# Reshaping a nanobody against a MarR family protein

The starting design was a 126-residue nanobody, modelled with its CDR2 and CDR3 loops against the strands of a MarR (multiple antibiotic resistance) family helix-turn-helix protein.

Target sequence: MKFSPDCARNIMLAVEALEPDKTLTIPKLAEMYPDYSEDVINYNCLKLFEARFVVGVTVDVPLKTLPQVSRLYSLTFEGHQALEDMRPTSVWKQAKKAAEDLGSLSLHALAEIAANIVSASISSRFNQ

Starting nanobody: QVQLQESGGGLVQAGGSLTLSCAVSGLDFSRATVGWFRQAPGKEREFVAAITPIDGDTYYTDSVKGRFTISRDNAKNTVFLQMNSLKPEDTAVYYCAASEMPGGLNVNKVKGYNYWGQGTQVTVSS

The two are predicted to dock like this:
């Protein structure tokens, strides 16, 4: 199962958009993002949990080797920070290209690259 | 400090019923997942039931489905386990557990819960 940075970013945006006291499910995410199967969405949710960007619960299901996501609740503080760095489309596109050139697509690396692009842009403006 | 206190254990005849309670303090109960686990002598602690916050989804191990019901009362910060049609094989120490973990909690696994009660003995005689 492949980690998809775009899928992970979309999940984070969907979680951020939740109204108070609402939760998010895999079937709803698949409805929102029909280019991804439920298995792909589930896998990327598990990676977001490992990165500590999203809060949620999983359950073991018979005949499946991976935990199945039951509900997503919220972004963590780290998740909010990472998402803000990745929110601008141009920064995200650059971060993905830099990650591909380095051979790394880990979510933490992408978030760090995005933050560095933002910082470099800010420094360039003030050093002019 | 987070505290979990179980109550309601005891001796009961096979076929009987018992209600366990778990009072939770020191965390935001409205956002906590609470689970019940049990441990028979010489065995590993095993999952029994769990209830999630907000939507209140419930999960049960297969051997208790249809006999046990987990519920929560947010006003009392308490989780209940109603145990009906009890069998001798339900004899164990029952532990309440709660999660404050960031990221994903696997509700079926001991590893996912940070806080545990002291346990309450349930003994089912034939």
């Amino acid at each position: 199962m492949k980690f998809s940075p775009d899928c992970a970013r979309n999940i984070m945006l969907a979680v951020e958009a939740l109204e108070p006291d609402k939760t998010l499910t895999i079937p709803k995410l698949a409805e929102m993002y029909p280019d991804y199967s439920e298995d792909v969405i589930n896998y990327n949710c598990l990676k977001l949990f490992e990165a500590r960007f999203v809060v949620g619960v999983t359950v073991d299901v018979p005949l499946k080797t991976l935990p199945q996501v039951s509900r997503l609740y919220s972004l963590t503080f780290e998740g909010h920070q990472a998402l803000e760095d990745m929110r601008p489309t141009s920064v995200w596109k650059q971060a993905k290209k830099a990650a591909e050139d380095l051979g790394s697509l880990s979510l933490h690396a992408l978030a760090e690259i995005a933050a560095n692009i933002v910082s470099a842009s800010i420094s360039s403006r003030f050093n002019q | 400090q987070v505290q979990l206190q179980e109550s309601g254990g005891g001796l009961v005849q096979a076929g009987g019923s018992l209600t366990l309670s778990c009072a939770v303090s020191g965390l935001d109960f409205s956002r906590a997942t609470v689970g019940w686990f049990r441990q028979a002598p010489g065995k590993e602690r095993e999952f029994v039931a769990a209830i999630t916050p907000i939507d209140g989804d419930t999960y049960y191990t297969d051997s208790v489905k249809g006999r046990f019901t987990i519920s929560r009362d947010n006003a009392k910060n308490t989780v209940f386990l109603q145990m009906n049609s009890l069998k001798p094989e339900d004899t164990a120490v029952y532990y309440c557990a709660a999660s404050e973990m960031p990221g994903g909690l696997n509700v079926n696994k001991v590893k996912g819960y940070n806080y545990w009660g002291q346990g309450t003995q349930v003994t089912v005689s034939s």

All structures and outcomes here were computed, and none was measured. Numbering runs sequentially along each chain and follows no antibody scheme.

CDR3 lay alongside a target strand, with binder G103, L105 and V107 making backbone hydrogen bonds to target G56 and T58. Further along, binder N106, N108 and K109 gathered around target D60. In CDR2, P53 and I54 rested against target Y73, D55 and D57 formed salt bridges with target R71, and Y59 reached target V59 and S70.

Each mutant was built from, and compared with, the best design up to that point, called the parent sequence.

## T33→Y/G103→D

This pair was strongly disfavored by the calculation. The tyrosine settled against target V57, and the aspartate formed a salt bridge with target R52, but position 103 lost its backbone bond to target G56. Either replacement could have been responsible.

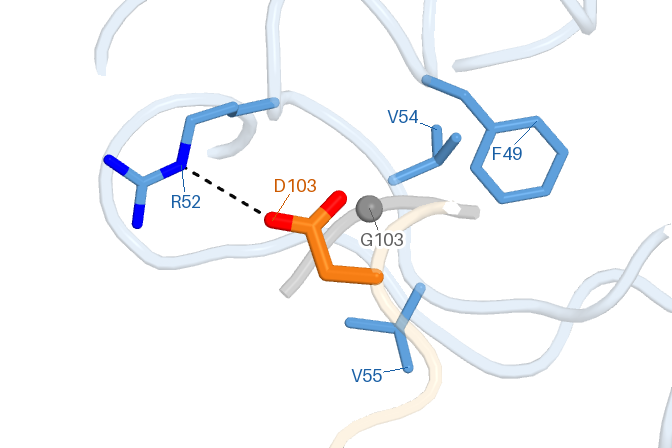
G103→D, with the old residue in gray, the new one in orange, and target F49, R52, V54 and V55 in blue. Here and below, any dashes link polar atoms that lie close in one sampled model; the discussion ignores those that don't recur across predictions.

## N108→D

N108→D was expected to reduce affinity. The asparagine had hydrogen-bonded to the backbone of target D60. Aspartate, similar in shape but lacking the amide donor, lost that bond and set one negative charge beside another, which probably explains the decline.

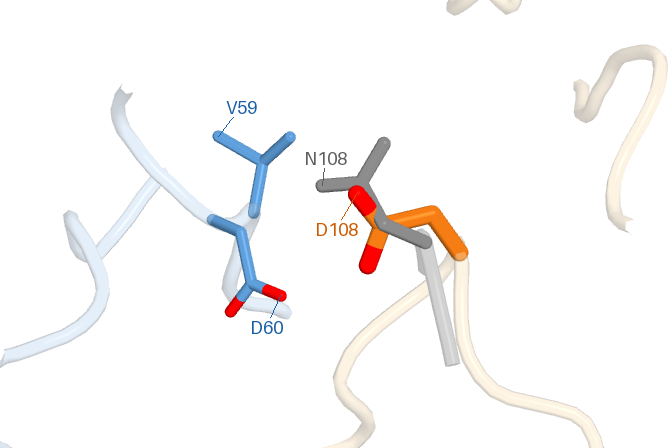
N108→D beside target V59 and D60.

## T52→N

The T52→N mutant underperformed in silico. In CDR2, the threonine had only grazed target V57 and Y73, whereas asparagine hydrogen-bonded to Y73. However, binder P53 lost its packing against that tyrosine, as did binder D55 against target R71. Those losses may have outweighed the gains.

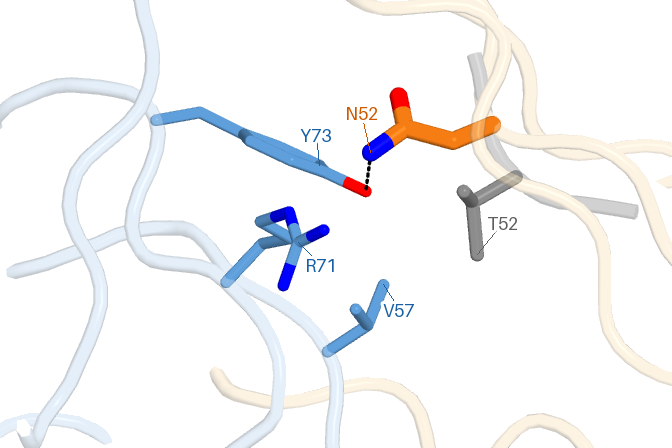
T52→N with target V57, R71 and Y73.

## N106→V

By the score, N106→V was level with the parent sequence. A hydrogen bond to target D60 gave way to nonpolar contact with target V59 and D60, apparently an even trade.

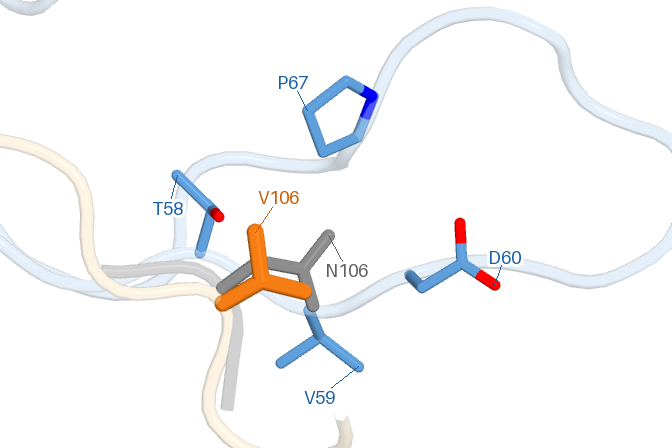
N106→V among target T58, V59, D60 and P67.

## R31→Q

R31→Q was expected neither to help nor to hurt. This CDR1 arginine had merely brushed target Y73 and S74, and glutamine found no lasting contact, as might happen at the rim of an interface.

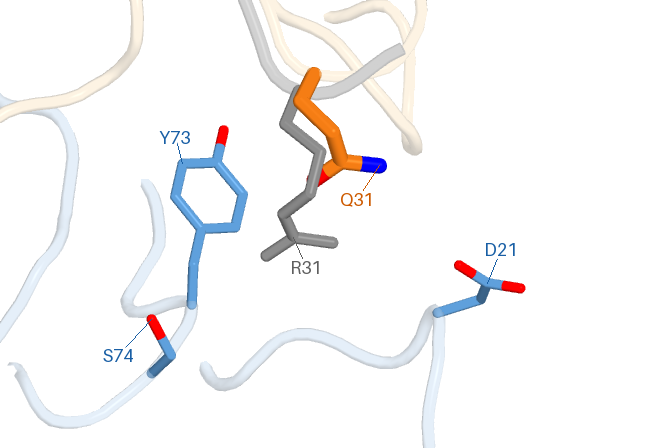
R31→Q with target D21, Y73 and S74.

## R31→I

The calculation was indifferent to R31→I. Isoleucine also made no stable contact with the target. As with glutamine, a hydrogen bond from the binder's L105 backbone to target T58 disappeared at no evident cost.

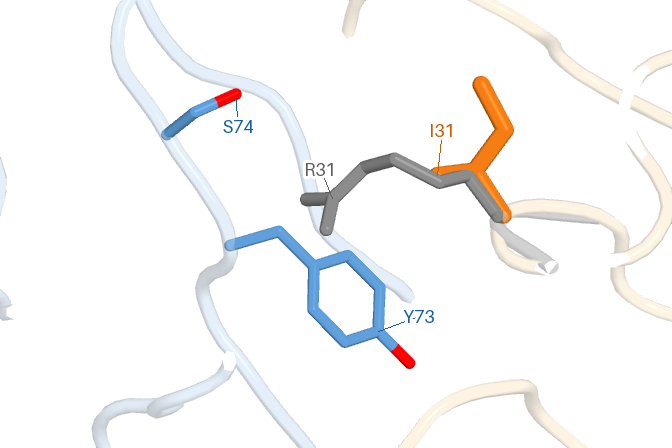
R31→I near target Y73 and S74.

## I54→V

I54→V left predicted affinity about the same. The shorter CDR2 side chain still met target T23 but no longer reached target Y73, suggesting that this particular contact with the ring was dispensable.

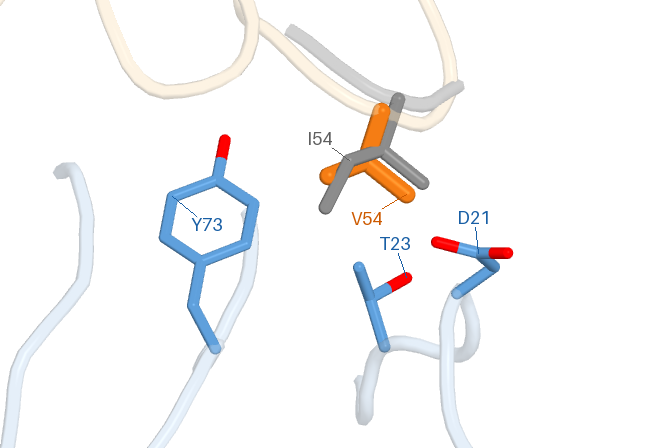
I54→V with target D21, T23 and Y73.

## G103→K

The G103→K mutant matched the parent sequence in silico. Lysine lay against target R52 and T76, despite sharing the arginine's charge. The backbone bond to target G56 passed from binder position 103 to P102, so the loop may have adjusted to accommodate the side chain.

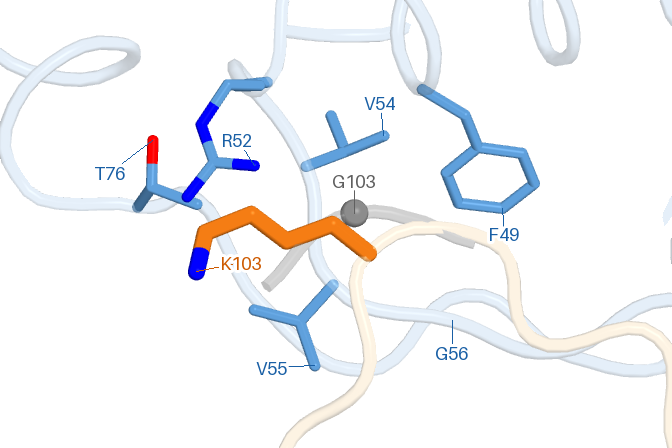
G103→K with target F49, R52, V54, V55, G56 and T76.

## Y59→R

Y59→R was neither favored nor disfavored. Arginine preserved the tyrosine's contact with target V59 and its hydrogen bond to target S70. That seemed sufficient, even though it brought a positive charge near target R71 and binder V107 lost its packing against target V59.

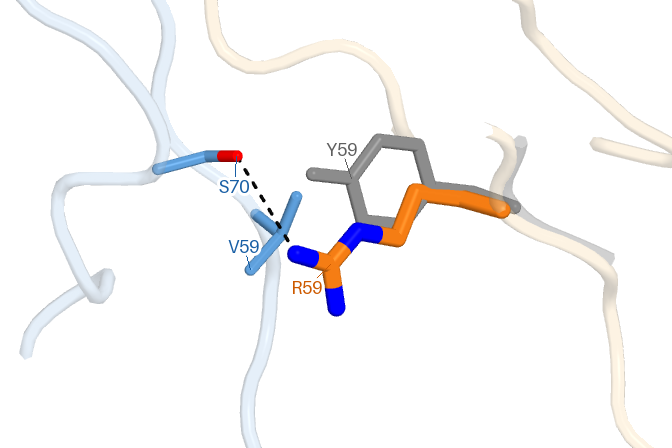
Y59→R beside target V59 and S70.

## R31→Y

R31→Y made little difference to the score. Tyrosine gained a hydrogen bond to target D21, but an exposed bond competes with water and may be worth little. The starting design remained the parent sequence.

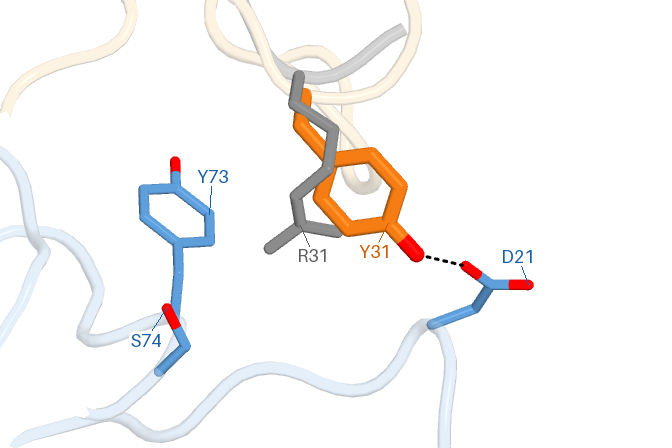
R31→Y with target D21, Y73 and S74.

## D55→E/L105→V

Together, these replacements were expected to enhance affinity, and both were carried forward. In CDR2, the longer glutamate kept the salt bridge to target R71 and the hydrogen bond to target T23, while adding packing against T23. In CDR3, valine gave up leucine's contact with target V57 but held the backbone pairing with target G56 and T58.

The extra reach of glutamate or valine's preference for extended backbones could have helped, but neither replacement was tested alone.

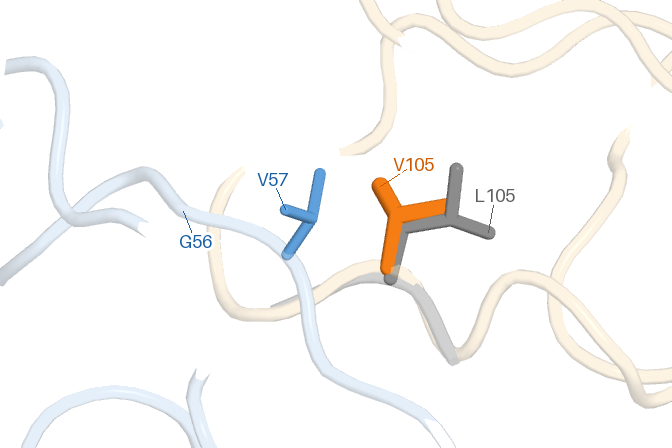
L105→V alongside target G56 and V57.

## P102→T

P102→T outperformed the parent sequence in silico and was kept. Like proline, threonine only skimmed target V55 and T76, and the gains appeared elsewhere. The backbone of binder P53 hydrogen-bonded to target Y73, binder I54 met target D21, and binder M101 settled onto target V55. Removing the proline ring may have let the loops seat more closely.

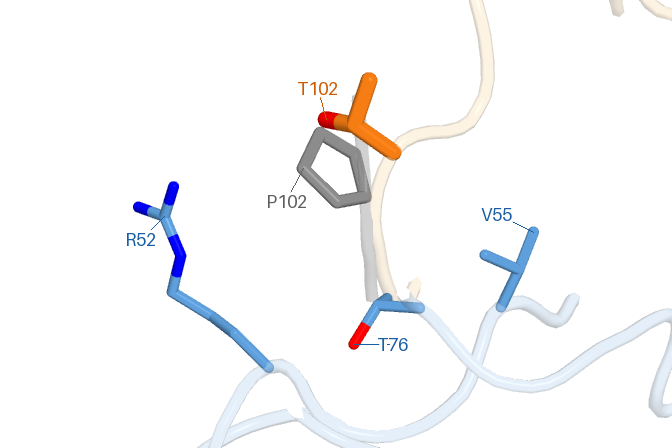
P102→T near target R52, V55 and T76.

## Y59→F/M101→L

This double mutant was on a par with its parent sequence by the score. Phenylalanine stayed against target V59 but lacked the hydroxyl that had bonded to target S70. Leucine retained target V55 and Y73 while losing target V57. The remaining hydrophobic contacts apparently sufficed.

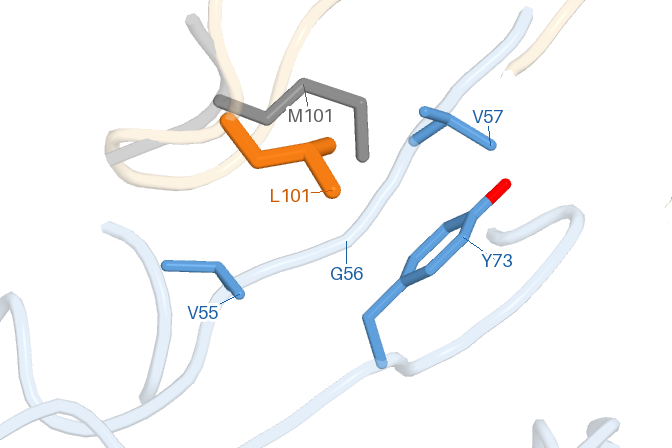
M101→L with target V55, G56, V57 and Y73.

## T33→W/G103→W

The pair of tryptophans was expected to hurt badly. Binder W33 lay against target V57 and Y73, and W103 against target F49 and R52, with the backbone bond to target G56 shifting to binder G104. Meanwhile, binder P53 lost its bond to target Y73, and M101 lost contact with target V57.

Both mutants with an aromatic residue at binder position 33 fell steeply, while lysine alone at 103 was tolerated. Crowding at 33 is therefore a plausible cause, though it was never isolated.

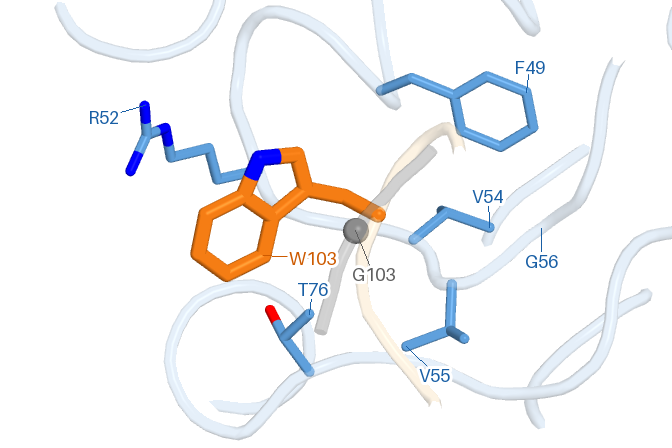
G103→W with target F49, R52, V54, V55, G56 and T76.

## G104→E

The calculation favored G104→E, and this mutant became the parent sequence. Glycine had made only glancing contacts. Glutamate lay against F49 on a target helix and T58 on the target strand, and hydrogen-bonded to T58. Binder M101 also gained contact with target G56. The site seemed to suit a side chain with a nonpolar stem and a polar tip.

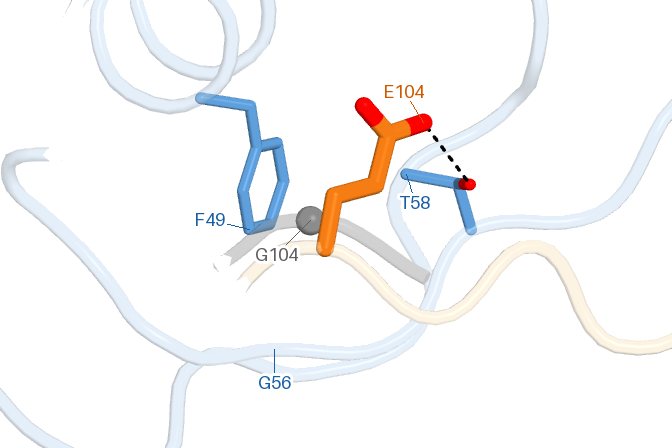
G104→E with target F49, G56 and T58.

## K109→R

Predicted affinity hardly moved with K109→R. Arginine reproduced the lysine's packing and salt bridge with target D60, suggesting that either positive residue would serve. A new hydrogen bond from binder N106 to target T58 brought no clear benefit.

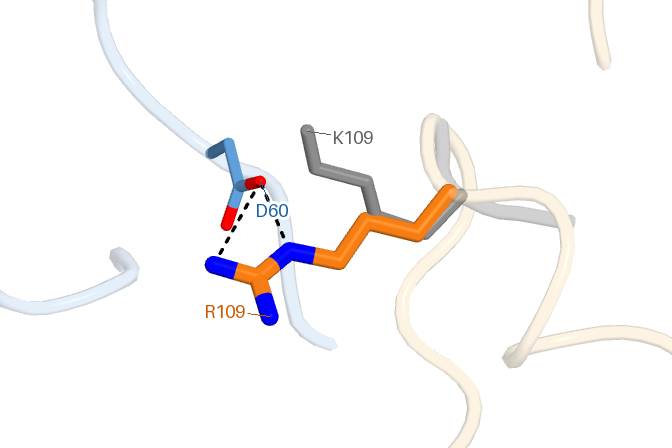
K109→R beside target D60.

## G103→R/E104→P

This combination was inferior by the score. Arginine made only faint contact and lost the backbone bond to target G56. Proline touched target F49 and V55 but gave up glutamate's packing and hydrogen bond with target T58. A looser hold on the strand is a likely explanation, although the replacements' effects could not be separated.

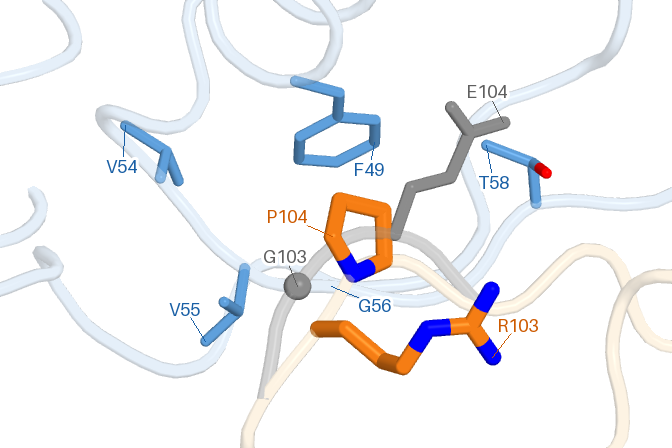
G103→R/E104→P with target F49, V54, V55, G56 and T58.

## M101→L

On its own, M101→L performed about as well as the parent sequence in silico, and methionine was retained. Leucine again held target V55 and Y73 while losing target G56 and V57, so the lost contacts probably contributed little.

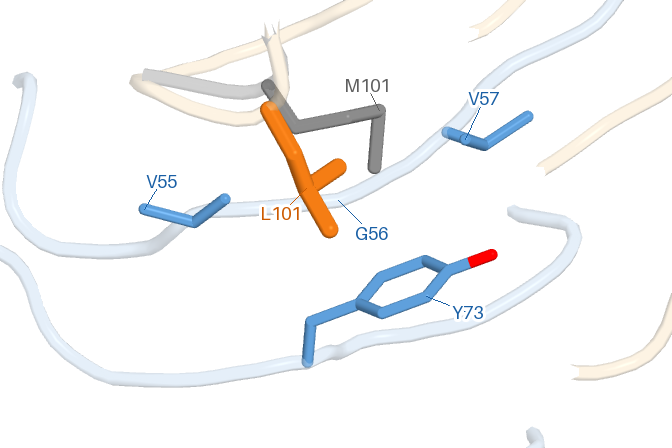
M101→L among target V55, G56, V57 and Y73.

## The final design: D55→E/P102→T/G104→E/L105→V

The best design carried these four replacements. It was far superior to the start by the score, and its interface was predicted with confidence.

Final nanobody: QVQLQESGGGLVQAGGSLTLSCAVSGLDFSRATVGWFRQAPGKEREFVAAITPIEGDTYYTDSVKGRFTISRDNAKNTVFLQMNSLKPEDTAVYYCAASEMTGEVNVNKVKGYNYWGQGTQVTVSS

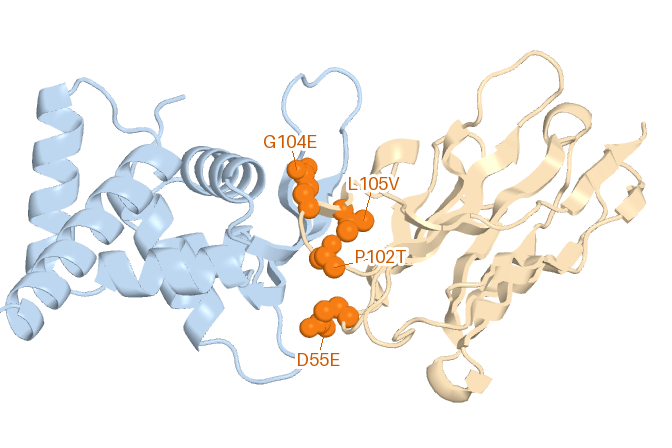
The final complex, with the target in pale blue, the binder in pale orange and the side chains that differ from the start as orange spheres.

## What this target wants from a binder

The predictions favored a CDR3 that paired its backbone with target G56 and T58 through binder positions 103, 105 and 107. Within that stretch, they preferred threonine over proline at 102, and glutamate at 104 to reach target F49 and T58. Hydrophobic methionine or leucine at 101 covered target V55 and Y73. Around target D60, the models supported a neutral hydrogen-bond donor at binder 108 and accepted either lysine or arginine at 109.

In CDR2, the favored design set acidic residues at 55 and 57 against target R71, and nonpolar residues at 53 and 54 against target Y73 and T23. Glutamate at 55 was favored in combination with valine at 105. Binder positions 31, 59 and 106 tolerated the replacements tried.

The calculations argued against aspartate at binder 108, asparagine at 52, arginine at 103 combined with proline at 104, and large aromatics at 33 combined with replacements at 103. Several of these mutants made new contacts and still fared worse, while the favored ones added contacts and left the backbone pairing intact.